# Fitting an antibody to a mixed-charge site on a DUF433 protein

A binder at this site must pair with acidic and basic side chains while also covering nonpolar groups and exposed backbone. Burying a charge costs it favorable interactions with water, so its partner needs careful placement. The target is a DUF433 domain-containing protein from Haloferacales, and the binder is an antibody Fv. All structures here are computed, so every effect on binding is a prediction rather than a measurement.

Target: MSVTIPVVSTPNVLGGKPRVEGTRVGVHQVGSLVREHDWSTAAVAEEFGLTADEIDAAIEYYESNPDEMEAIAAEADATRDRLTDVSRAP

Starting design: VH: EVQLVQSGAEVKKPGASVKVSCKASGYTFTGYTMHWVRQAPGQGLEWIGGIFLRNGHAFYRRKFQGRVTMTADTSTSTVYMELSSLRSEDTAVYYCARGMIGYHDFDYWGQGTLVTVSS VL: DVQVTQSPSSLSASVGDRVTITCRSSESVYDFFYNNEFSWYLHKPGKAPQLLIYEISNRASGVPDRFSGSGSGTDFTLTISSLQPEDFATYYCQQGRGRTATFGQGTKVEIK

Folding the sequences together gives this model.
Amino acid sequence: MSVTIPVVSTPNVLGGKPRVEGTRVGVHQVGSLVREHDWSTAAVAEEFGLTADEIDAAIEYYESNPDEMEAIAAEADATRDRLTDVSRAP
Amino acid sequence: EVQLVQSGAEVKKPGASVKVSCKASGYTFTGYTMHWVRQAPGQGLEWIGGIFLRNGHAFYRRKFQGRVTMTADTSTSTVYMELSSLRSEDTAVYYCARGMIGYHDFDYWGQGTLVTVSS
Amino acid sequence: DVQVTQSPSSLSASVGDRVTITCRSSESVYDFFYNNEFSWYLHKPGKAPQLLIYEISNRASGVPDRFSGSGSGTDFTLTISSLQPEDFATYYCQQGRGRTATFGQGTKVEIK
């Protein structure tokens, strides 16, 4: 029997955001692809090299922590908007 | 200490195949992706493809699709890249490089393997 | 496929100079699926490439603070604030997208 901690948060990895243990694949990333962009778990596994159990754990965390996921999404949108504005010319 | 140790130099004729190995140590092998990058004489770095070590699923740059096969043996912590139908332009130093799953930042590299294709 | 154009192809500079290398990508790094996947490498003859900068601006372990990365969207810059004798090398940028990676053509930095 092994202890599985499939979702972790670590300072300085993804800014402390929850991720699949042993990877830089974020929980919000996985949850959004599956729940908001209609990706199958097989497609996520193939694209990111994750196991089905890891994907299931990420989705469970995503659905169980909606306020945290909304905060992560808002932060990501704000960062993208700032960087896009800087990169746009003229 | 993370180490990636590659097999020795190879000399091949056009049309042959070559299989280069990369043995990993000093870290949990299956927690990462292994990539292969080559540099032909006088040229820049060229990414060939990679393999997720958790499930053995390989993915290749389109120009190599059909000629390259990447495999892993978790019991020996070794990744292999086989390139077939060799041409003179495949002469290069081939590197294995470790990346964390989810990113393409290659933090540790093998020493390189020179493959020479000549008639 | 992503195309990454790096410039200049070579440059000569003196110790102490500020050196700037740029890359332009055909595709933005602002991709919902992937975090800021732009990195820089140093490559010296006879040695394996060495990661310098990852995620646009983060220095890899052991990399001196004279190296900095910046950029956004499709335009990226590596800056060496005060060139040292050990910094002559070829530098490569790299963009990751999906499962693929694309290197720029390289910039050879030579000491005058």

Numbering runs sequentially along each chain. Binder residues carry VH or VL, and unprefixed residues belong to the target.

At the start, VL Arg99 pairs with Glu46 and Glu47, VH Arg54 with Glu54, and VL Glu55 with Arg24. VH Met100 and VH Ile101 rest against Thr23 in a target loop.

## VH Phe52Tyr

VH Phe52Tyr, in CDR-H2, leaves predicted affinity about the same. Both rings lie against Glu47, Phe48 and Gly49. The added hydroxyl hydrogen-bonds to the Glu47 backbone, but this may only repay the cost of shedding water. The starting sequence remains the working design.

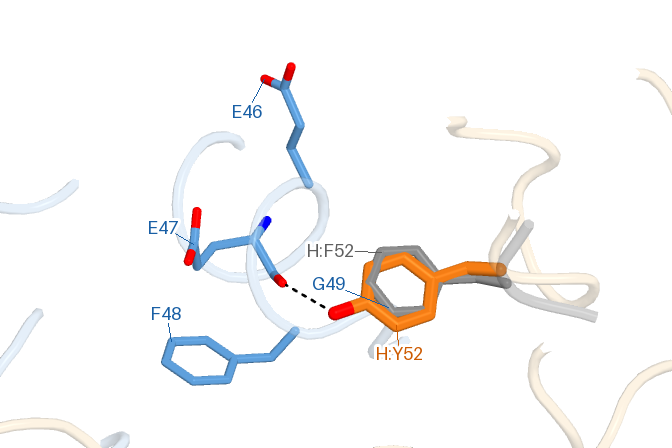
VH Phe52Tyr beside Glu47, Phe48 and Gly49, with the old side chain gray, the new one orange and target residues blue. Here and below, any dashes link polar atoms that lie close in one sampled model; only those that persist from model to model count as bonds in the text.

## VH His57Tyr

VH His57Tyr, also in CDR-H2, is expected to enhance affinity. Histidine only grazes Glu46 on a target helix, whereas the larger tyrosine packs against it. VH Asn55 also gains a hydrogen bond to the Ala45 backbone, and VL Asn35 one to Gln29, suggesting a closer overall fit. This mutant becomes the working design.

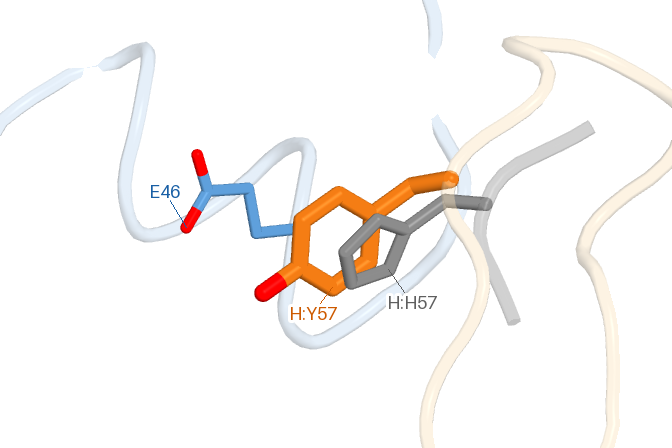
VH His57Tyr next to Glu46.

## VH Tyr103Phe

With VH Tyr103Phe, in CDR-H3, predicted affinity is lower. Either ring lies against Arg24, so the local contact does not explain the drop. Among changes elsewhere, VH Arg54 and VH Asn55 lose hydrogen bonds to the backbones of Glu21 and Leu50, which may contribute. The tyrosine stays.

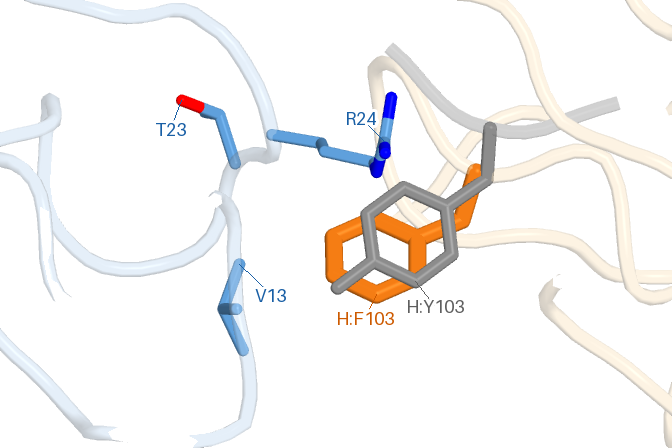
VH Tyr103Phe with Val13, Thr23 and Arg24.

## VL Arg99Tyr

VL Arg99Tyr, in CDR-L3, is expected to hurt binding greatly. Arginine forms a salt bridge with Glu47 and a hydrogen bond to the Glu46 backbone. A neutral ring probably suits this acidic patch poorly, although the mutant cannot be placed reliably enough to read its contacts. The swap is dropped.

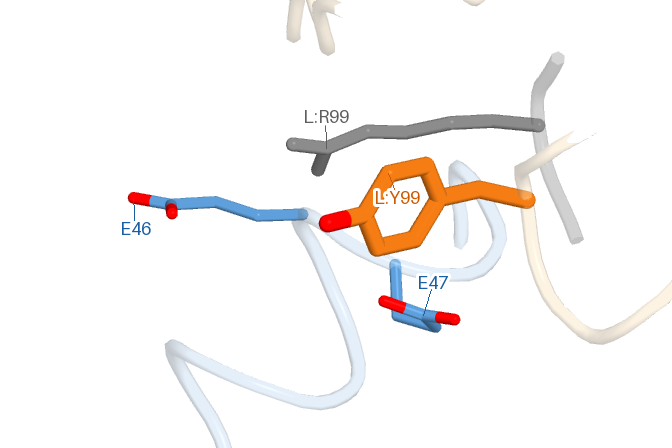
VL Arg99Tyr with Glu46 and Glu47.

## VH Tyr32Ser + VH Phe52Met + VH Ile101Leu

Together, these swaps are expected to reduce affinity. VH Ile101 covers Thr23 and Gly49 and shares a backbone hydrogen bond with Arg24, but leucine finds no lasting partner. VH Met52 gives up the ring's packing and merely brushes Glu21 and Gly22. VH position 32, in CDR-H1, has no stable contact in either form. The binder docks differently, so no single swap can be blamed, and none is kept.

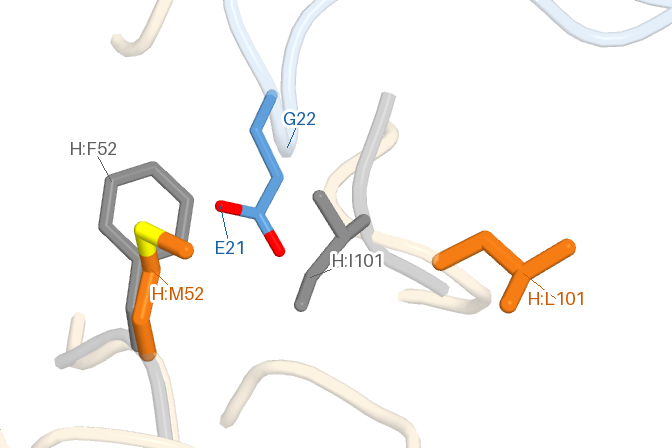
VH Phe52Met + VH Ile101Leu near Glu21 and Gly22, with the old binder overlaid on the new pose.

## VH Tyr57Ile + VH Ile101Val + VL Phe33Tyr

Predicted affinity is essentially unchanged for this mutant. VH Ile57 still meets Glu46, and VL Tyr33, in CDR-L1, keeps the contacts with Leu33 and His37. VH Val101 preserves the Thr23 packing and the backbone bond to Arg24, perhaps because valine branches near the backbone as isoleucine does. The working design stands.

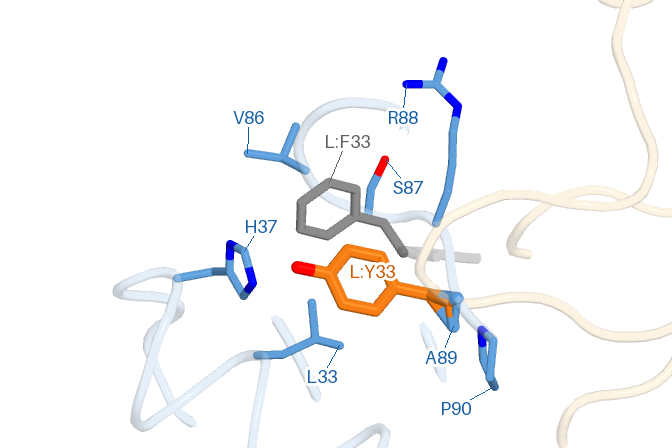
VL Phe33Tyr with Leu33, His37 and the target's C-terminal residues.

## VH Phe52Leu + VH Tyr57Arg + VH Tyr103Gly

Predicted affinity is higher with this combination. VH Arg57 keeps the packing against Glu46 and adds a salt bridge. The smaller VH Leu52 retains only Gly49, and VH Gly103 largely lets go of Arg24.

The binder shifts: VL Tyr54 reaches the Asn12 backbone, VL Glu55 meets Val13, and VH Arg54 moves its hydrogen bond from the backbone of Glu21 to that of Gly49. Added charge and reduced bulk may both help, but their effects cannot be separated. All three swaps enter the working design.

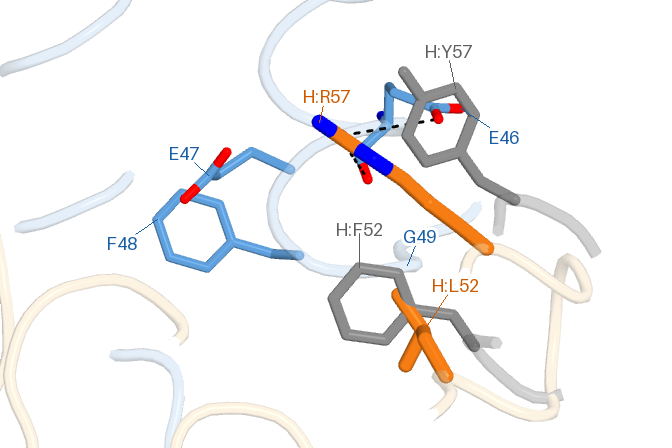
VH Phe52Leu + VH Tyr57Arg along the stretch from Glu46 to Gly49.

## VH Arg54Asn

VH Arg54Asn, in CDR-H2, is expected to reduce affinity sharply. Asparagine keeps the bond to the Gly49 backbone but, being neutral, cannot form the salt bridge with Glu54. VH Arg57 also leaves Glu46 for Glu47, and VH Leu52 loses Gly49. The original charge pair may therefore help seat the whole loop. VH Arg54 is retained.

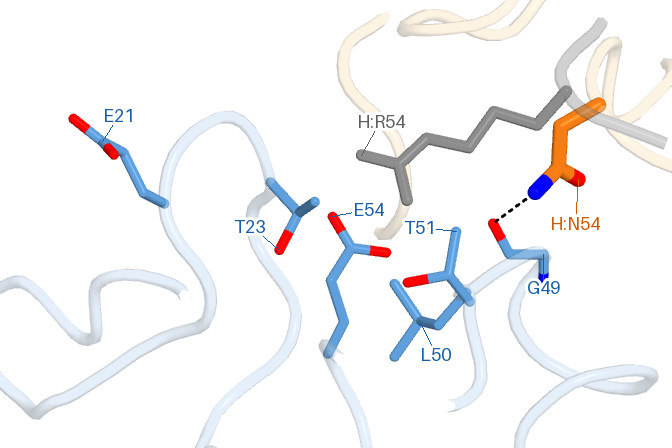
VH Arg54Asn near Gly49, Thr51 and Glu54.

## VH Gly103Glu

Predicted affinity is much lower with VH Gly103Glu. Glycine scarcely reaches Arg24, while glutamate packs against it and forms a salt bridge, so the contacts alone do not explain the loss. Possibly, desolvating another acid near an arginine that already has partners costs more than it returns. Glycine stays.

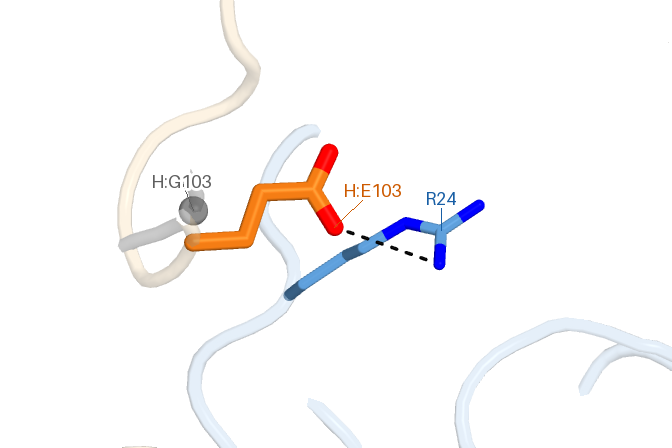
VH Gly103Glu beside Arg24.

## VH Gly102Asp + VL Tyr30Arg + VL Tyr54Asn

This trio is expected to hurt binding severely. In CDR-H3, VH Gly102 skims Arg24 and Val25, whereas aspartate lies against Gly22 and Thr23. VL position 30, in CDR-L1, trades a glancing contact with Arg80 for packing against Gln29. The framework swap to VL Asn54 loses the bond to the Asn12 backbone. With the binder in a different pose, the cause is unresolved, and the mutant is set aside.

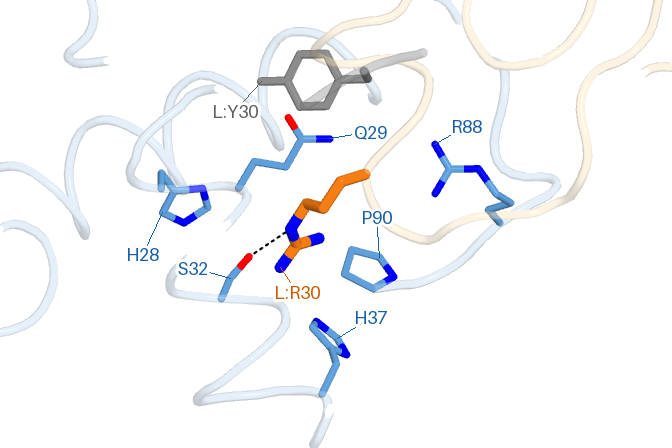
VL Tyr30Arg near His28, Gln29 and Ser32, with the old binder overlaid on the new pose.

## VH Met100Thr

VH Met100Thr, in CDR-H3, is expected to hurt binding. Both residues touch Thr23, so the contacts offer no clear explanation. Long, flexible methionine may simply follow this surface better than short, polar threonine. Methionine remains.

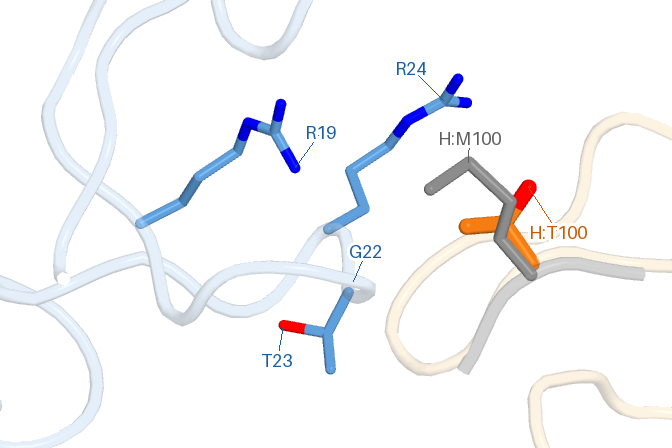
VH Met100Thr with Arg19, Gly22, Thr23 and Arg24.

## VH Arg57Lys + VH Gly102Lys + VL Tyr34Leu

For this mutant, predicted affinity is far lower. VH Lys57 keeps the Glu46 salt bridge without the packing. In CDR-L1, VL Leu34 loses the tyrosine's contact with Phe48, while VH Lys102 now lies against Val25 and Phe48. Exchanging an aromatic neighbor for a charged one at this nonpolar patch is a plausible cost, though no swap is isolated. The working design is unchanged.

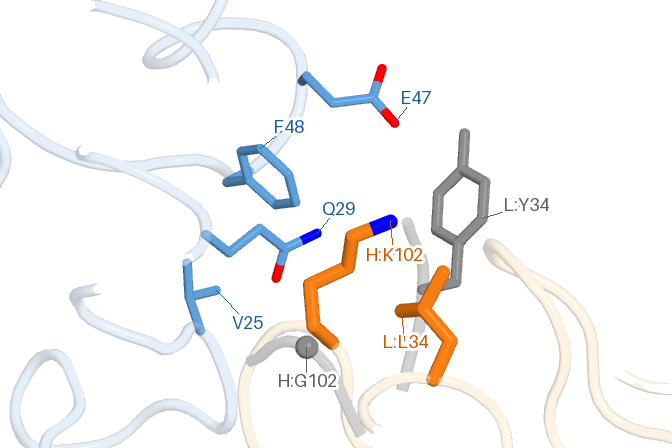
VL Tyr34Leu + VH Gly102Lys near Val25 and Phe48, with the old binder overlaid on the new pose.

## VH Gly103Asp + VL Tyr34Ala + VL Tyr54Arg

These swaps are expected to reduce affinity greatly. VH Asp103 gains a salt bridge with Arg24, but VL Ala34 no longer reaches Phe48. VL Arg54 gives up the Asn12 backbone bond and brings positive charge close to Arg24. Repulsion, lost packing and the extra acid could each contribute. None is carried forward.

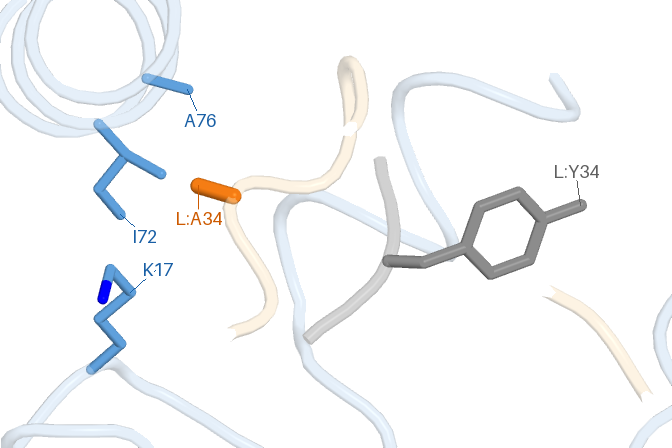
VL Tyr34Ala with Lys17, Ile72 and Ala76, the old binder overlaid on the new pose.

## VH Ile101Tyr

With VH Ile101Tyr, predicted affinity is much lower. Isoleucine sits against Thr23, whereas tyrosine reaches Thr10 and Val13, its backbone bonding to Arg19 and Arg24. The binder shifts, and CDR-H2 exchanges established contacts at Gly49 and Glu46 for others. The ring seems a poor match for the space isoleucine fills, and the swap is discarded.

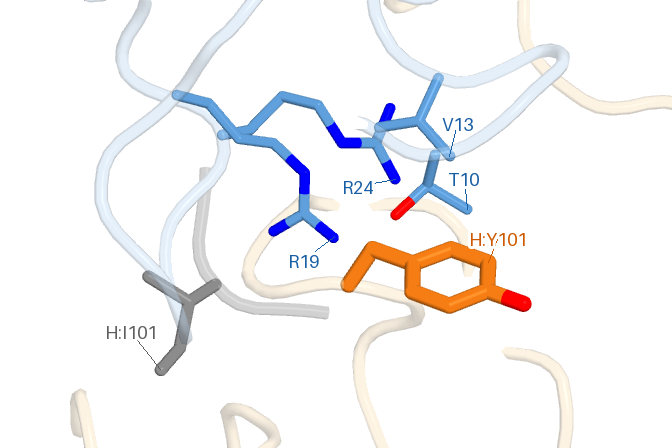
VH Ile101Tyr among Thr10, Val13, Arg19 and Arg24, with the old binder overlaid on the new pose.

## VH Arg57His + VL Tyr30Val + VL Arg99Lys

This combination is expected to make little difference to affinity. VH His57 loses the Glu46 salt bridge. VL Lys99 loses the one with Glu47, yet still packs there and bonds to its backbone. VL Val30 now meets Thr79, and VL Asn35 gains a hydrogen bond to Gln29, which may offset the losses. The working design is kept.

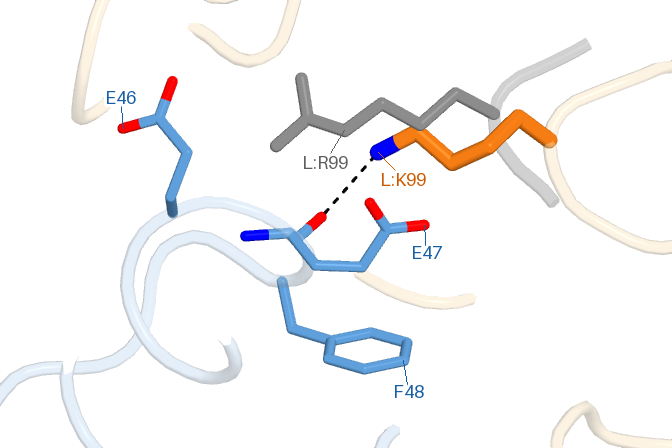
VL Arg99Lys beside Glu46, Glu47 and Phe48.

## What the target wants

The best design carries VH Phe52Leu + VH His57Arg + VH Tyr103Gly relative to the start. Its predicted affinity is much higher, although confidence in the modeled interface is moderate.

Final design: VH: EVQLVQSGAEVKKPGASVKVSCKASGYTFTGYTMHWVRQAPGQGLEWIGGILLRNGRAFYRRKFQGRVTMTADTSTSTVYMELSSLRSEDTAVYYCARGMIGGHDFDYWGQGTLVTVSS VL: DVQVTQSPSSLSASVGDRVTITCRSSESVYDFFYNNEFSWYLHKPGKAPQLLIYEISNRASGVPDRFSGSGSGTDFTLTISSLQPEDFATYYCQQGRGRTATFGQGTKVEIK

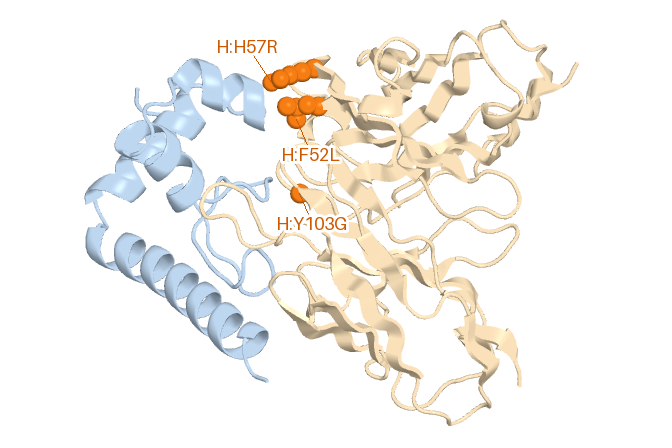
The final complex, with the target pale blue, the binder pale orange and side chains that differ from the start as orange spheres.

The predictions favor positive side chains facing the acidic helices, especially VH Arg54 at Glu54 and VL Arg99 at Glu47. Lysine is tolerated at VL position 99 in combination, while tyrosine alone is strongly disfavored. VH position 57 is more permissive, with tyrosine or arginine reaching Glu46 in the improved designs.

At Thr23, they favor VH Met100 and a compact, beta-branched residue such as VH Ile101, whose backbone pairs with Arg24. VL Tyr34 against Phe48 and VL Tyr54 at Asn12 appear worth keeping, as does VH Gly102, though that evidence comes from combined swaps.

Arg24 already pairs with VH Asp105, VL Glu37 and VL Glu55, and the predictions favor glycine over another acid at VH position 103. They also argue against a bulky ring at VH position 101 and, more tentatively, against charge at VH position 102 or a positive side chain beside Arg24.